The target is ribosome hibernation promoting factor from Leptospiraceae bacterium, possibly one domain of it: MDISYHWHNVEQSDAIEDYTNKKIQKLADHFSSLMSAVVRFKVEKLDQFVELAIDADGHQFIASERDHDLYAAIDLAEEKLEKQIRRHKEKHLSKRHRPRNP

The starting binder is a nanobody; both chains are numbered sequentially as shown, not by an antibody scheme: QVQLQESGGGLVQAGGSLRLSCAKSGRSSSILVMGWFRQAPGKEREFVAAIFGRGGSTNYADSVKGRFTILRDKGMNTAYLQMNSLEPEDTAVYYCAAIVPDRSDGDPELFWGQGTQVTVSS

The two are predicted to dock like this:
Amino acid sequence: MDISYHWHNVEQSDAIEDYTNKKIQKLADHFSSLMSAVVRFKVEKLDQFVELAIDADGHQFIASERDHDLYAAIDLAEEKLEKQIRRHKEKHLSKRHRPRNP
Amino acid sequence: QVQLQESGGGLVQAGGSLRLSCAKSGRSSSILVMGWFRQAPGKEREFVAAIFGRGGSTNYADSVKGRFTILRDKGMNTAYLQMNSLEPEDTAVYYCAAIVPDRSDGDPELFWGQGTQVTVSS
Repeated sequence: MDISYHWHNVEQSDAIEDYTNKKIQKLADHFSSLMSAVVRFKVEKLDQFVELAIDADGHQFIASERDHDLYAAIDLAEEKLEKQIRRHKEKHLSKRHRPRNP
Repeated sequence: QVQLQESGGGLVQAGGSLRLSCAKSGRSSSILVMGWFRQAPGKEREFVAAIFGRGGSTNYADSVKGRFTILRDKGMNTAYLQMNSLEPEDTAVYYCAAIVPDRSDGDPELFWGQGTQVTVSS
């Protein structure tokens, strides 16, 4: 799995990237194909921002979050992506060919 | 409750330096971020610098990058703004700000100091 990091107007941190890698790996467990991710970090005034974008199984999932604590923003973004992935899987399951018999 | 007290302001000649301090007192709590804003006469309050509690990241307004440095003590109860190479355009009232977690899992609270005057003469 390939993860690209972009730090906009904020100093890179190995600790933050390691934390984020673990979160993305948890999300990757939902997919069977190779996946790629792009992570963007930004700071504005008193806020820290993260954008997580994941491409897997031919679909893109993206979430952005803001917090005064970057670890909290990462947690929230991962939670948002997990919800999107679960909805996608439920939609895919409902499209599988189960005969409709009243 | 939570109180912020600024100190270190004053009159300084262009090219000079000042160090501002902001001390948090009152209720014991962690601090998510401490920062500085400033307001010049007839202008809106503008962001100057911030230091984040977890990870220690800093952020600076473009107009002060390379001249100002924000620092904190280990407990994050005191933040400092080292201001070097001061210019007349830096003349303003400087306000300390702190964002503190809510004890009841509500939204974090923003607290302001009363401000300290910095005047830079040409």

Every structure here is a computer model, and every binding outcome is a prediction made from such modelled interfaces, not a measurement.

The first variant is L32H/N59D/I99L, with one edit in each of the binder's three CDRs. By the model it is far less likely to bind than the starting design, which stays as the baseline. There, the binder's L32 rests against the target's H68, I99 covers L46 and H68, and N59 lies against V43 while its side chain hydrogen-bonds to the backbone of K45. None of the three replacements gets a placement the model trusts. The negative charge at D59 may suit this spot less than a neutral amide, but the edits came together and the loss cannot be divided among them.

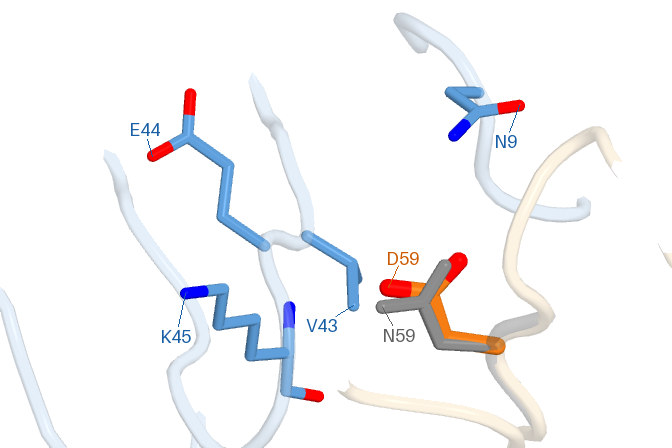
N59D near the target's N9, V43, E44 and K45, with the variant laid onto the baseline's pose; the old side chain is gray, the new one orange and the target's residues blue. In every panel, a dashed line is a polar contact in that particular model; the text counts only contacts that most of the models share.

The next variant, N59R, changes the same CDR2 position alone. Computed binding drops sharply, and the baseline keeps N59. The asparagine's contact with V43 and its hydrogen bond to the K45 backbone have no dependable counterpart, because R59 is not placed with confidence. Arginine is probably too long, and its charge unwelcome, where a compact neutral side chain fits.

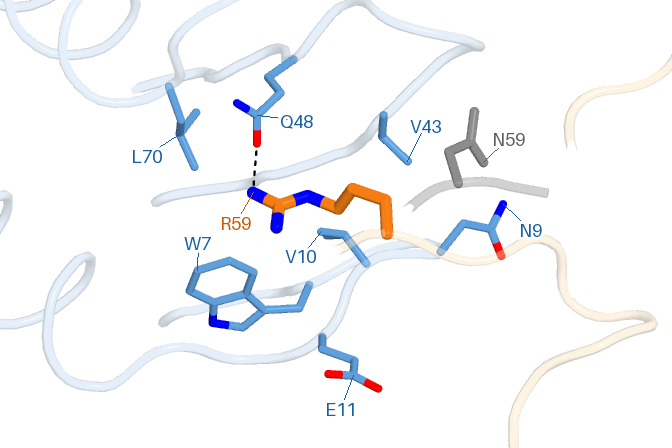
N59R, with the target's W7, N9, V10, E11, V43, Q48 and L70.

P108M lies in CDR3. This variant is less likely to bind, by the model, so P108 remains in the baseline. Proline and methionine both rest against the target's H68, so the contacts do not explain the loss. One possibility is that a flexible methionine costs more to hold in place than a rigid proline.

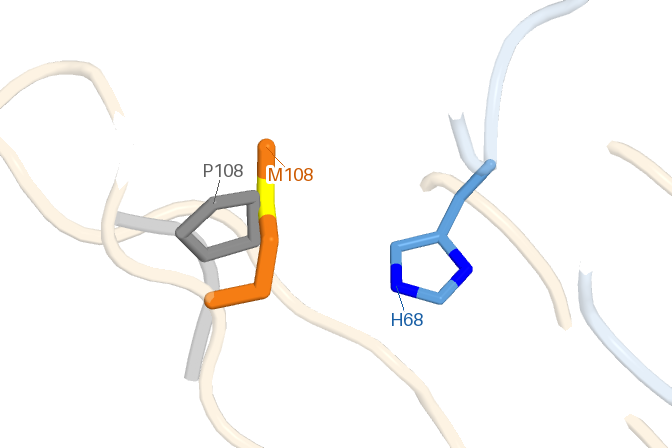
P108M beside the target's H68.

I99L, also in CDR3, swaps one greasy side chain for another of the same size. Computed binding goes down, and I99 stays. In the baseline it touches the target's L46 and H68; L99 has no position the model is sure of. Since size and polarity barely change, the likely issue is shape: isoleucine branches right next to the backbone, leucine one carbon further out.

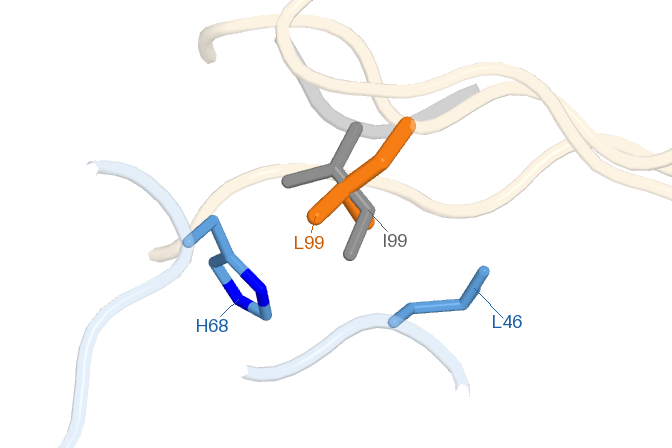
I99L, with the target's L46 and H68.

F52V is an edit in CDR2. The variant is far less likely to bind, by the model, and the baseline is unchanged. F52 spreads over the target's V43, L46, D47 and Q48, whereas V52 cannot be placed reliably. Valine is greasy too, but it is much smaller and has no aromatic ring, so it probably cannot cover the same surface.

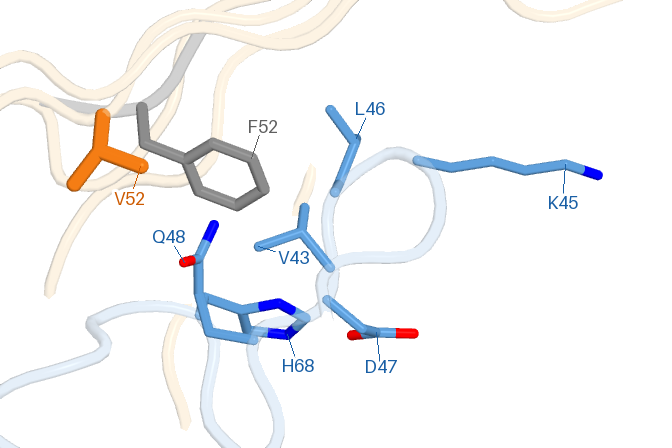
F52V, with the target's V43, K45, L46, D47, Q48 and H68.

G53A/S57I/L110M combines two CDR2 edits with one in CDR3. Computed binding goes up, and all three edits enter the baseline. Position 53 makes no lasting contact with the target as either glycine or alanine. S57 only grazes V10 and Q48, while I57 settles against V10, Q48 and L70. L110 has no stable contact, but M110 reaches L46. The added greasy contact probably helps, though nothing here separates the contributions of the edits.

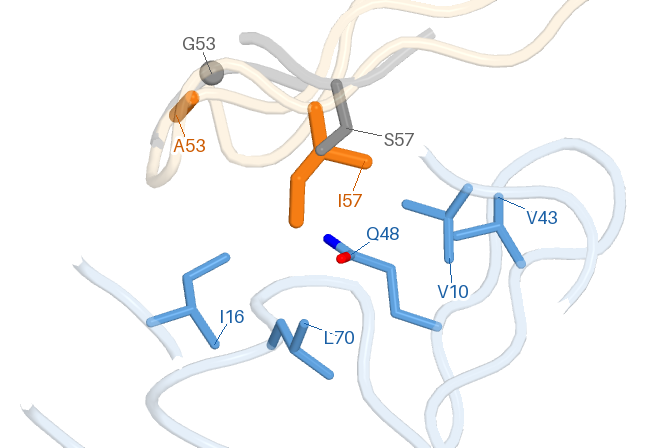
S57I and G53A, with the target's V10, I16, V43, Q48 and L70.

V33D/A50S/G55S puts one edit in CDR1 and two in CDR2. Against the new baseline, this variant is far less likely to bind, by the model, and none of its edits is kept. V33 sits against the target's L46, A50 brushes K45 and L46, and G55 brushes S13 and I16; the replacements have no trustworthy positions. A charged D33 facing greasy L46 is a plausible problem, but the trio does not isolate it.

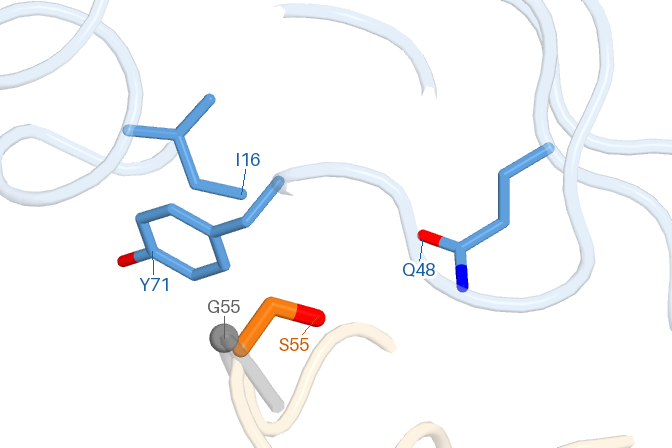
G55S, with the target's I16, Q48 and Y71.

L32I/F52L/G55K touches CDR1 once and CDR2 twice. Computed binding falls a long way, so the baseline stands. It loses the confident contacts of L32 with H68 and of F52 with V43, L46, D47 and Q48, along with G55's light touch on S13 and I16. No new side chain is placed securely. Losing the aromatic ring at 52 probably contributes, since F52V alone also does badly; the other two edits cannot be judged from this variant.

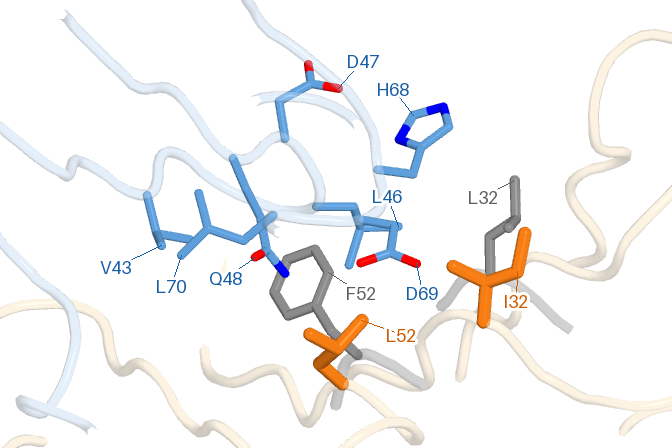
F52L and L32I, with the target's V43, L46, D47, Q48, H68, D69 and L70.

I99M returns to CDR3. The variant is less likely to bind, by the model, and I99 is retained. M99 still meets the target's H68 but no longer L46, while the binder's F52 gains a contact with H68. That gain does not rescue the prediction. As with leucine, a side chain without a branch beside the backbone seems to suit this position less well.

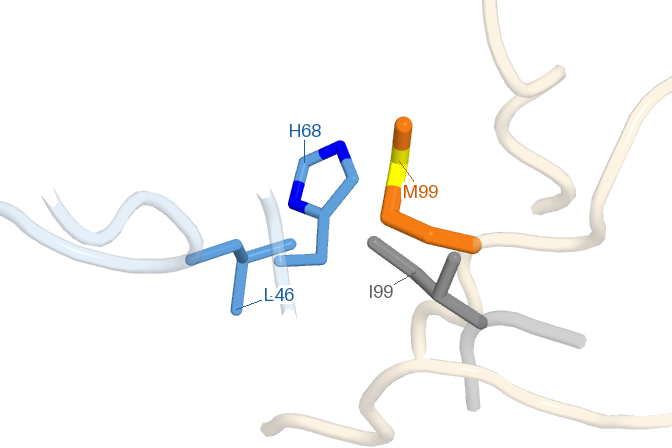
I99M, with the target's L46 and H68.

G55S now appears by itself in CDR2. Computed binding goes up, and S55 joins the baseline. The glycine only skims the target's S13 and I16, whereas S55 makes a hydrogen bond to Q48. A small polar side chain probably gives this position something to offer a polar neighbour. The result also suggests that the earlier trio failed because of V33D, A50S or both.

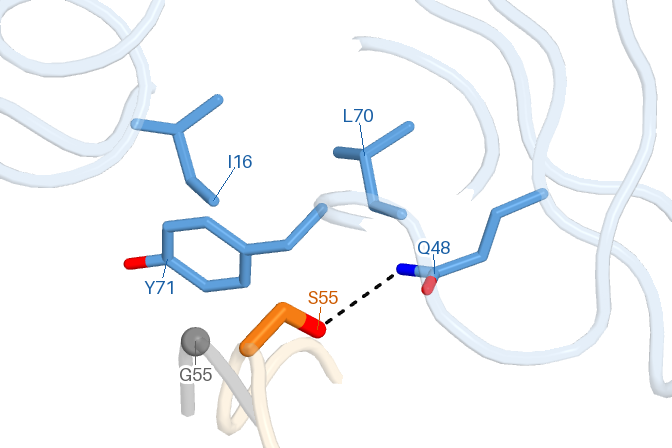
G55S, with the target's I16, Q48, L70 and Y71.

L32G/S55R/N59H changes CDR1 once and CDR2 twice. This variant is much less likely to bind, by the model, and the baseline carries on unaltered. It puts at risk L32's contact with the target's H68, S55's hydrogen bond to Q48, and N59's contacts with V43 and the K45 backbone. None of the new side chains is positioned with confidence. Bulk at 59 may again be a factor, but the shares of the three edits remain unknown.

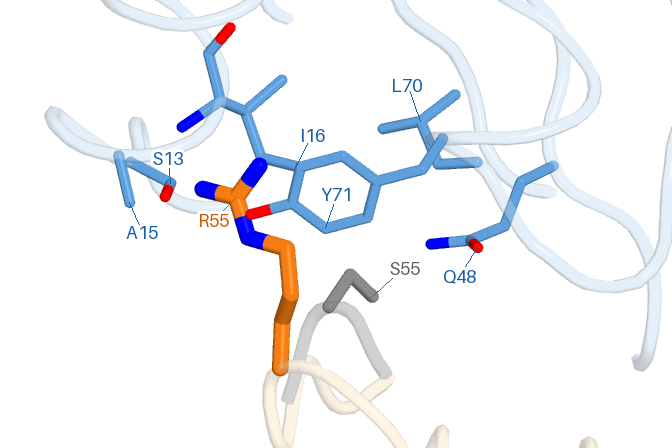
S55R, with the target's S13, A15, I16, Q48, L70 and Y71, the variant laid onto the baseline's pose.

V33P/N59D/I99V spans all three CDRs. Computed binding declines steeply, and the baseline keeps its own residues. V33 rests on the target's L46, N59 holds V43 and the K45 backbone, and I99 meets L46 and H68; the model gives no firm placement for P33, D59 or V99. D59 is again a suspect because of its charge, though here too it arrives in company.

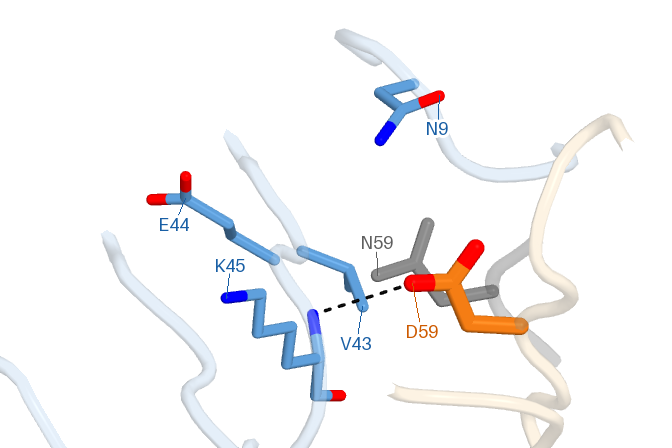
N59D, with the target's N9, V43, E44 and K45.

N59L tests a greasy side chain in CDR2. The variant is far less likely to bind, by the model, and N59 stays. L59 sits against the target's V43, E44 and K45, so it still makes contact, but the hydrogen bond to the K45 backbone is gone. Leucine cannot form that bond through its side chain, which probably accounts for much of the drop.

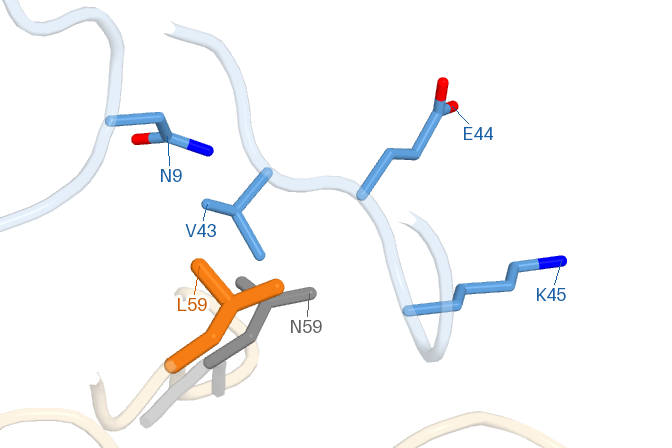
N59L, with the target's N9, V43, E44 and K45.

L32Q/R54H/T58W has one edit in CDR1 and two in CDR2. Computed binding goes down, leaving the baseline as it was. Q32 keeps the contact with the target's H68, which the binder's V33 now touches as well. R54 lies against D69 and Y71 and forms a salt bridge with D69; H54 stays near both and hydrogen-bonds to D69, but the salt bridge is lost. T58 has no stable contact, and W58 merely grazes E11. Weaker charge pairing at 54 may explain part of the loss, but the edits came together.

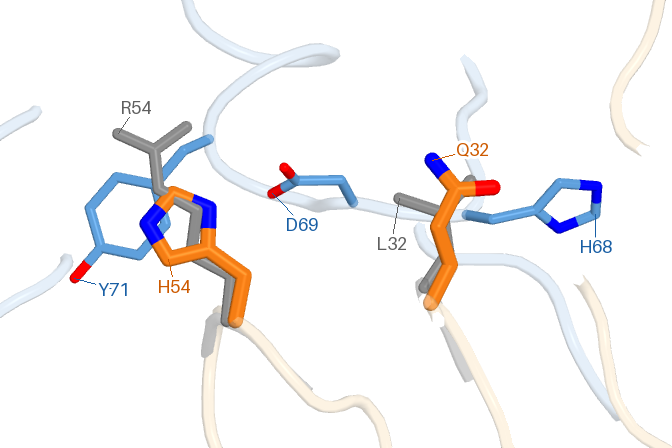
R54H and L32Q, with the target's H68, D69 and Y71.

R54D reverses the charge at that CDR2 position. The variant is less likely to bind, by the model, so R54 remains. D54 is not short of contacts: it touches the target's D69 and Y71, and its side chain hydrogen-bonds to Q48 and to the backbone of L70 and Y71. However, it also places a negative charge close to D69, where the arginine had formed a salt bridge. Repulsion between the two acids probably outweighs the new bonds.

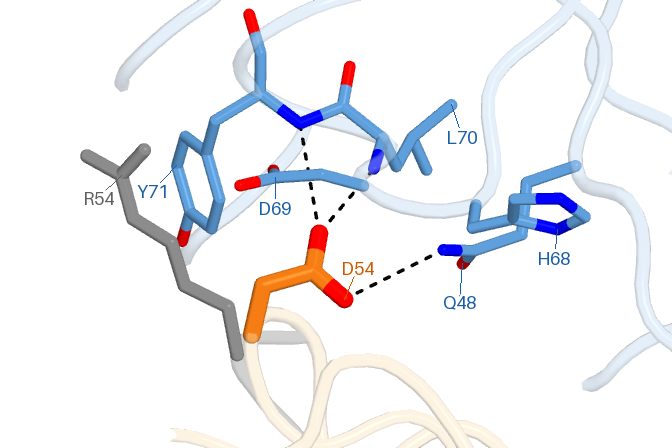
R54D, with the target's Q48, H68, D69, L70 and Y71.

F52R puts a long, charged side chain at the centre of CDR2. Computed binding plunges, and the baseline holds on to F52. R52 hydrogen-bonds to the backbone of the target's K45 and D47 and lies against Q48, but the contacts with V43 and L46 disappear. V33 gains H68, while S55 loses its hydrogen bond to Q48. Polar bonds apparently do not replace the broad greasy cover of the aromatic ring.

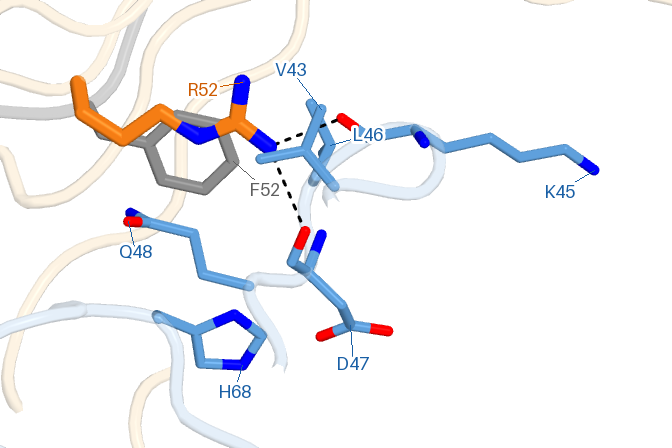
F52R, with the target's V43, K45, L46, D47, Q48 and H68.

L32Q is now taken alone in CDR1. Computed binding is essentially unchanged, and the baseline keeps L32. Leucine and glutamine both rest against the target's H68, which fits the level result; the position seems to tolerate either a greasy or a neutral polar side chain. The loss seen with L32Q/R54H/T58W therefore more likely comes from R54H, T58W or both.

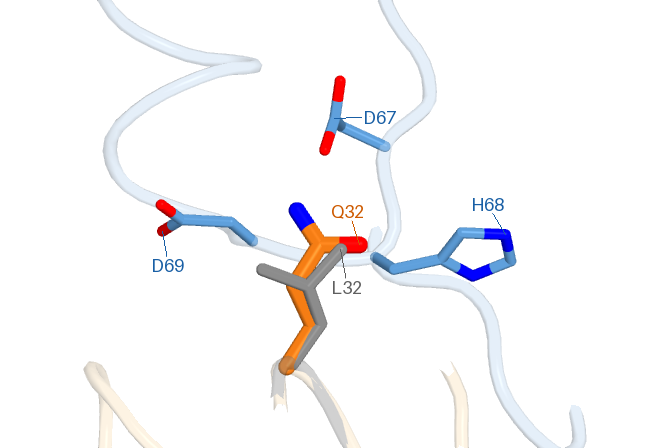
L32Q, with the target's D67, H68 and D69.

S55D extends the CDR2 side chain and gives it a negative charge. The variant is more likely to bind, by the model, and D55 enters the baseline. It keeps the hydrogen bond to the target's Q48 and adds contact with I16. The slightly larger side chain probably helps by touching more of the target without giving up its polar partner.

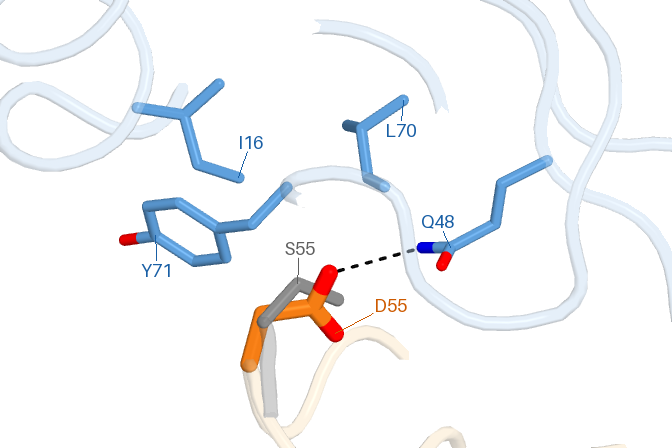
S55D, with the target's I16, Q48, L70 and Y71.

I99V trims the CDR3 isoleucine by one carbon. The variant is about as likely to bind as the baseline, by the model, and I99 is kept. V99 still touches the target's H68 but not L46. Valine shares isoleucine's branch beside the backbone, which may be why it is tolerated when leucine and methionine are not.

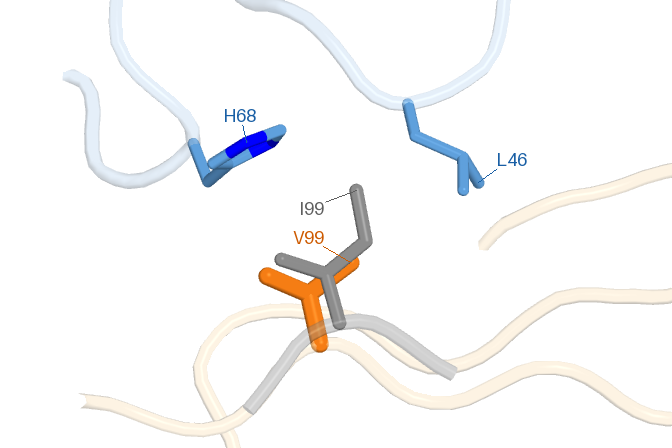
I99V, with the target's L46 and H68.

The best design overall is the baseline that carries D55. It differs from the start by G53A, G55D, S57I and L110M, and the model rates it far more likely to bind than the starting nanobody: QVQLQESGGGLVQAGGSLRLSCAKSGRSSSILVMGWFRQAPGKEREFVAAIFARDGITNYADSVKGRFTILRDKGMNTAYLQMNSLEPEDTAVYYCAAIVPDRSDGDPEMFWGQGTQVTVSS

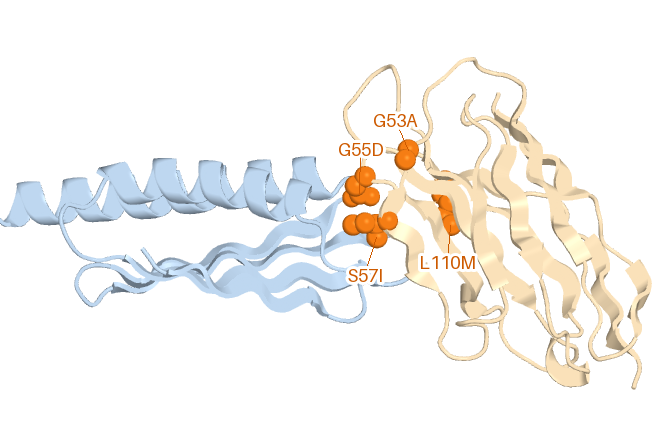
The whole final complex, with the target pale blue, the binder pale orange and the side chains that differ from the start shown as orange spheres.

For this target, the predictions favor a binder built around CDR2. Position 52 needs a large aromatic side chain to cover V43, L46, D47 and Q48; valine and arginine each do badly alone, and leucine fails in company. Position 59 needs a compact, neutral polar side chain that reaches the K45 backbone. Arginine and leucine are each strongly disfavored there, while aspartate and histidine appear only in failed combinations, so the case against them is weaker. Position 54 calls for a positive charge facing D69: aspartate is disfavored, and histidine is doubtful because it was tried only alongside other edits.

Position 55 rewards a small polar side chain that can bond to Q48, with aspartate predicted to be better than serine, and serine better than glycine. Lysine and arginine at 55 occur only in failed combinations. Greasy side chains at 57 and 110, near V10 and L46, come with a predicted gain, but they arrived together with G53A and their shares are unknown.

Around H68, position 99 favors isoleucine or valine over leucine or methionine, and position 108 favors proline over methionine. Position 32 is more forgiving, accepting leucine or glutamine. V33 lies against L46, and its replacements by aspartate and proline fail only within groups, so keeping it is the cautious choice. The framework contacts from F37, F47 and K65 are untested. Above all, the predictions advise against giving up the aromatic cover at 52, the backbone bond at 59 or the charge pairing at 54 in exchange for new contacts, even when those contacts look plentiful.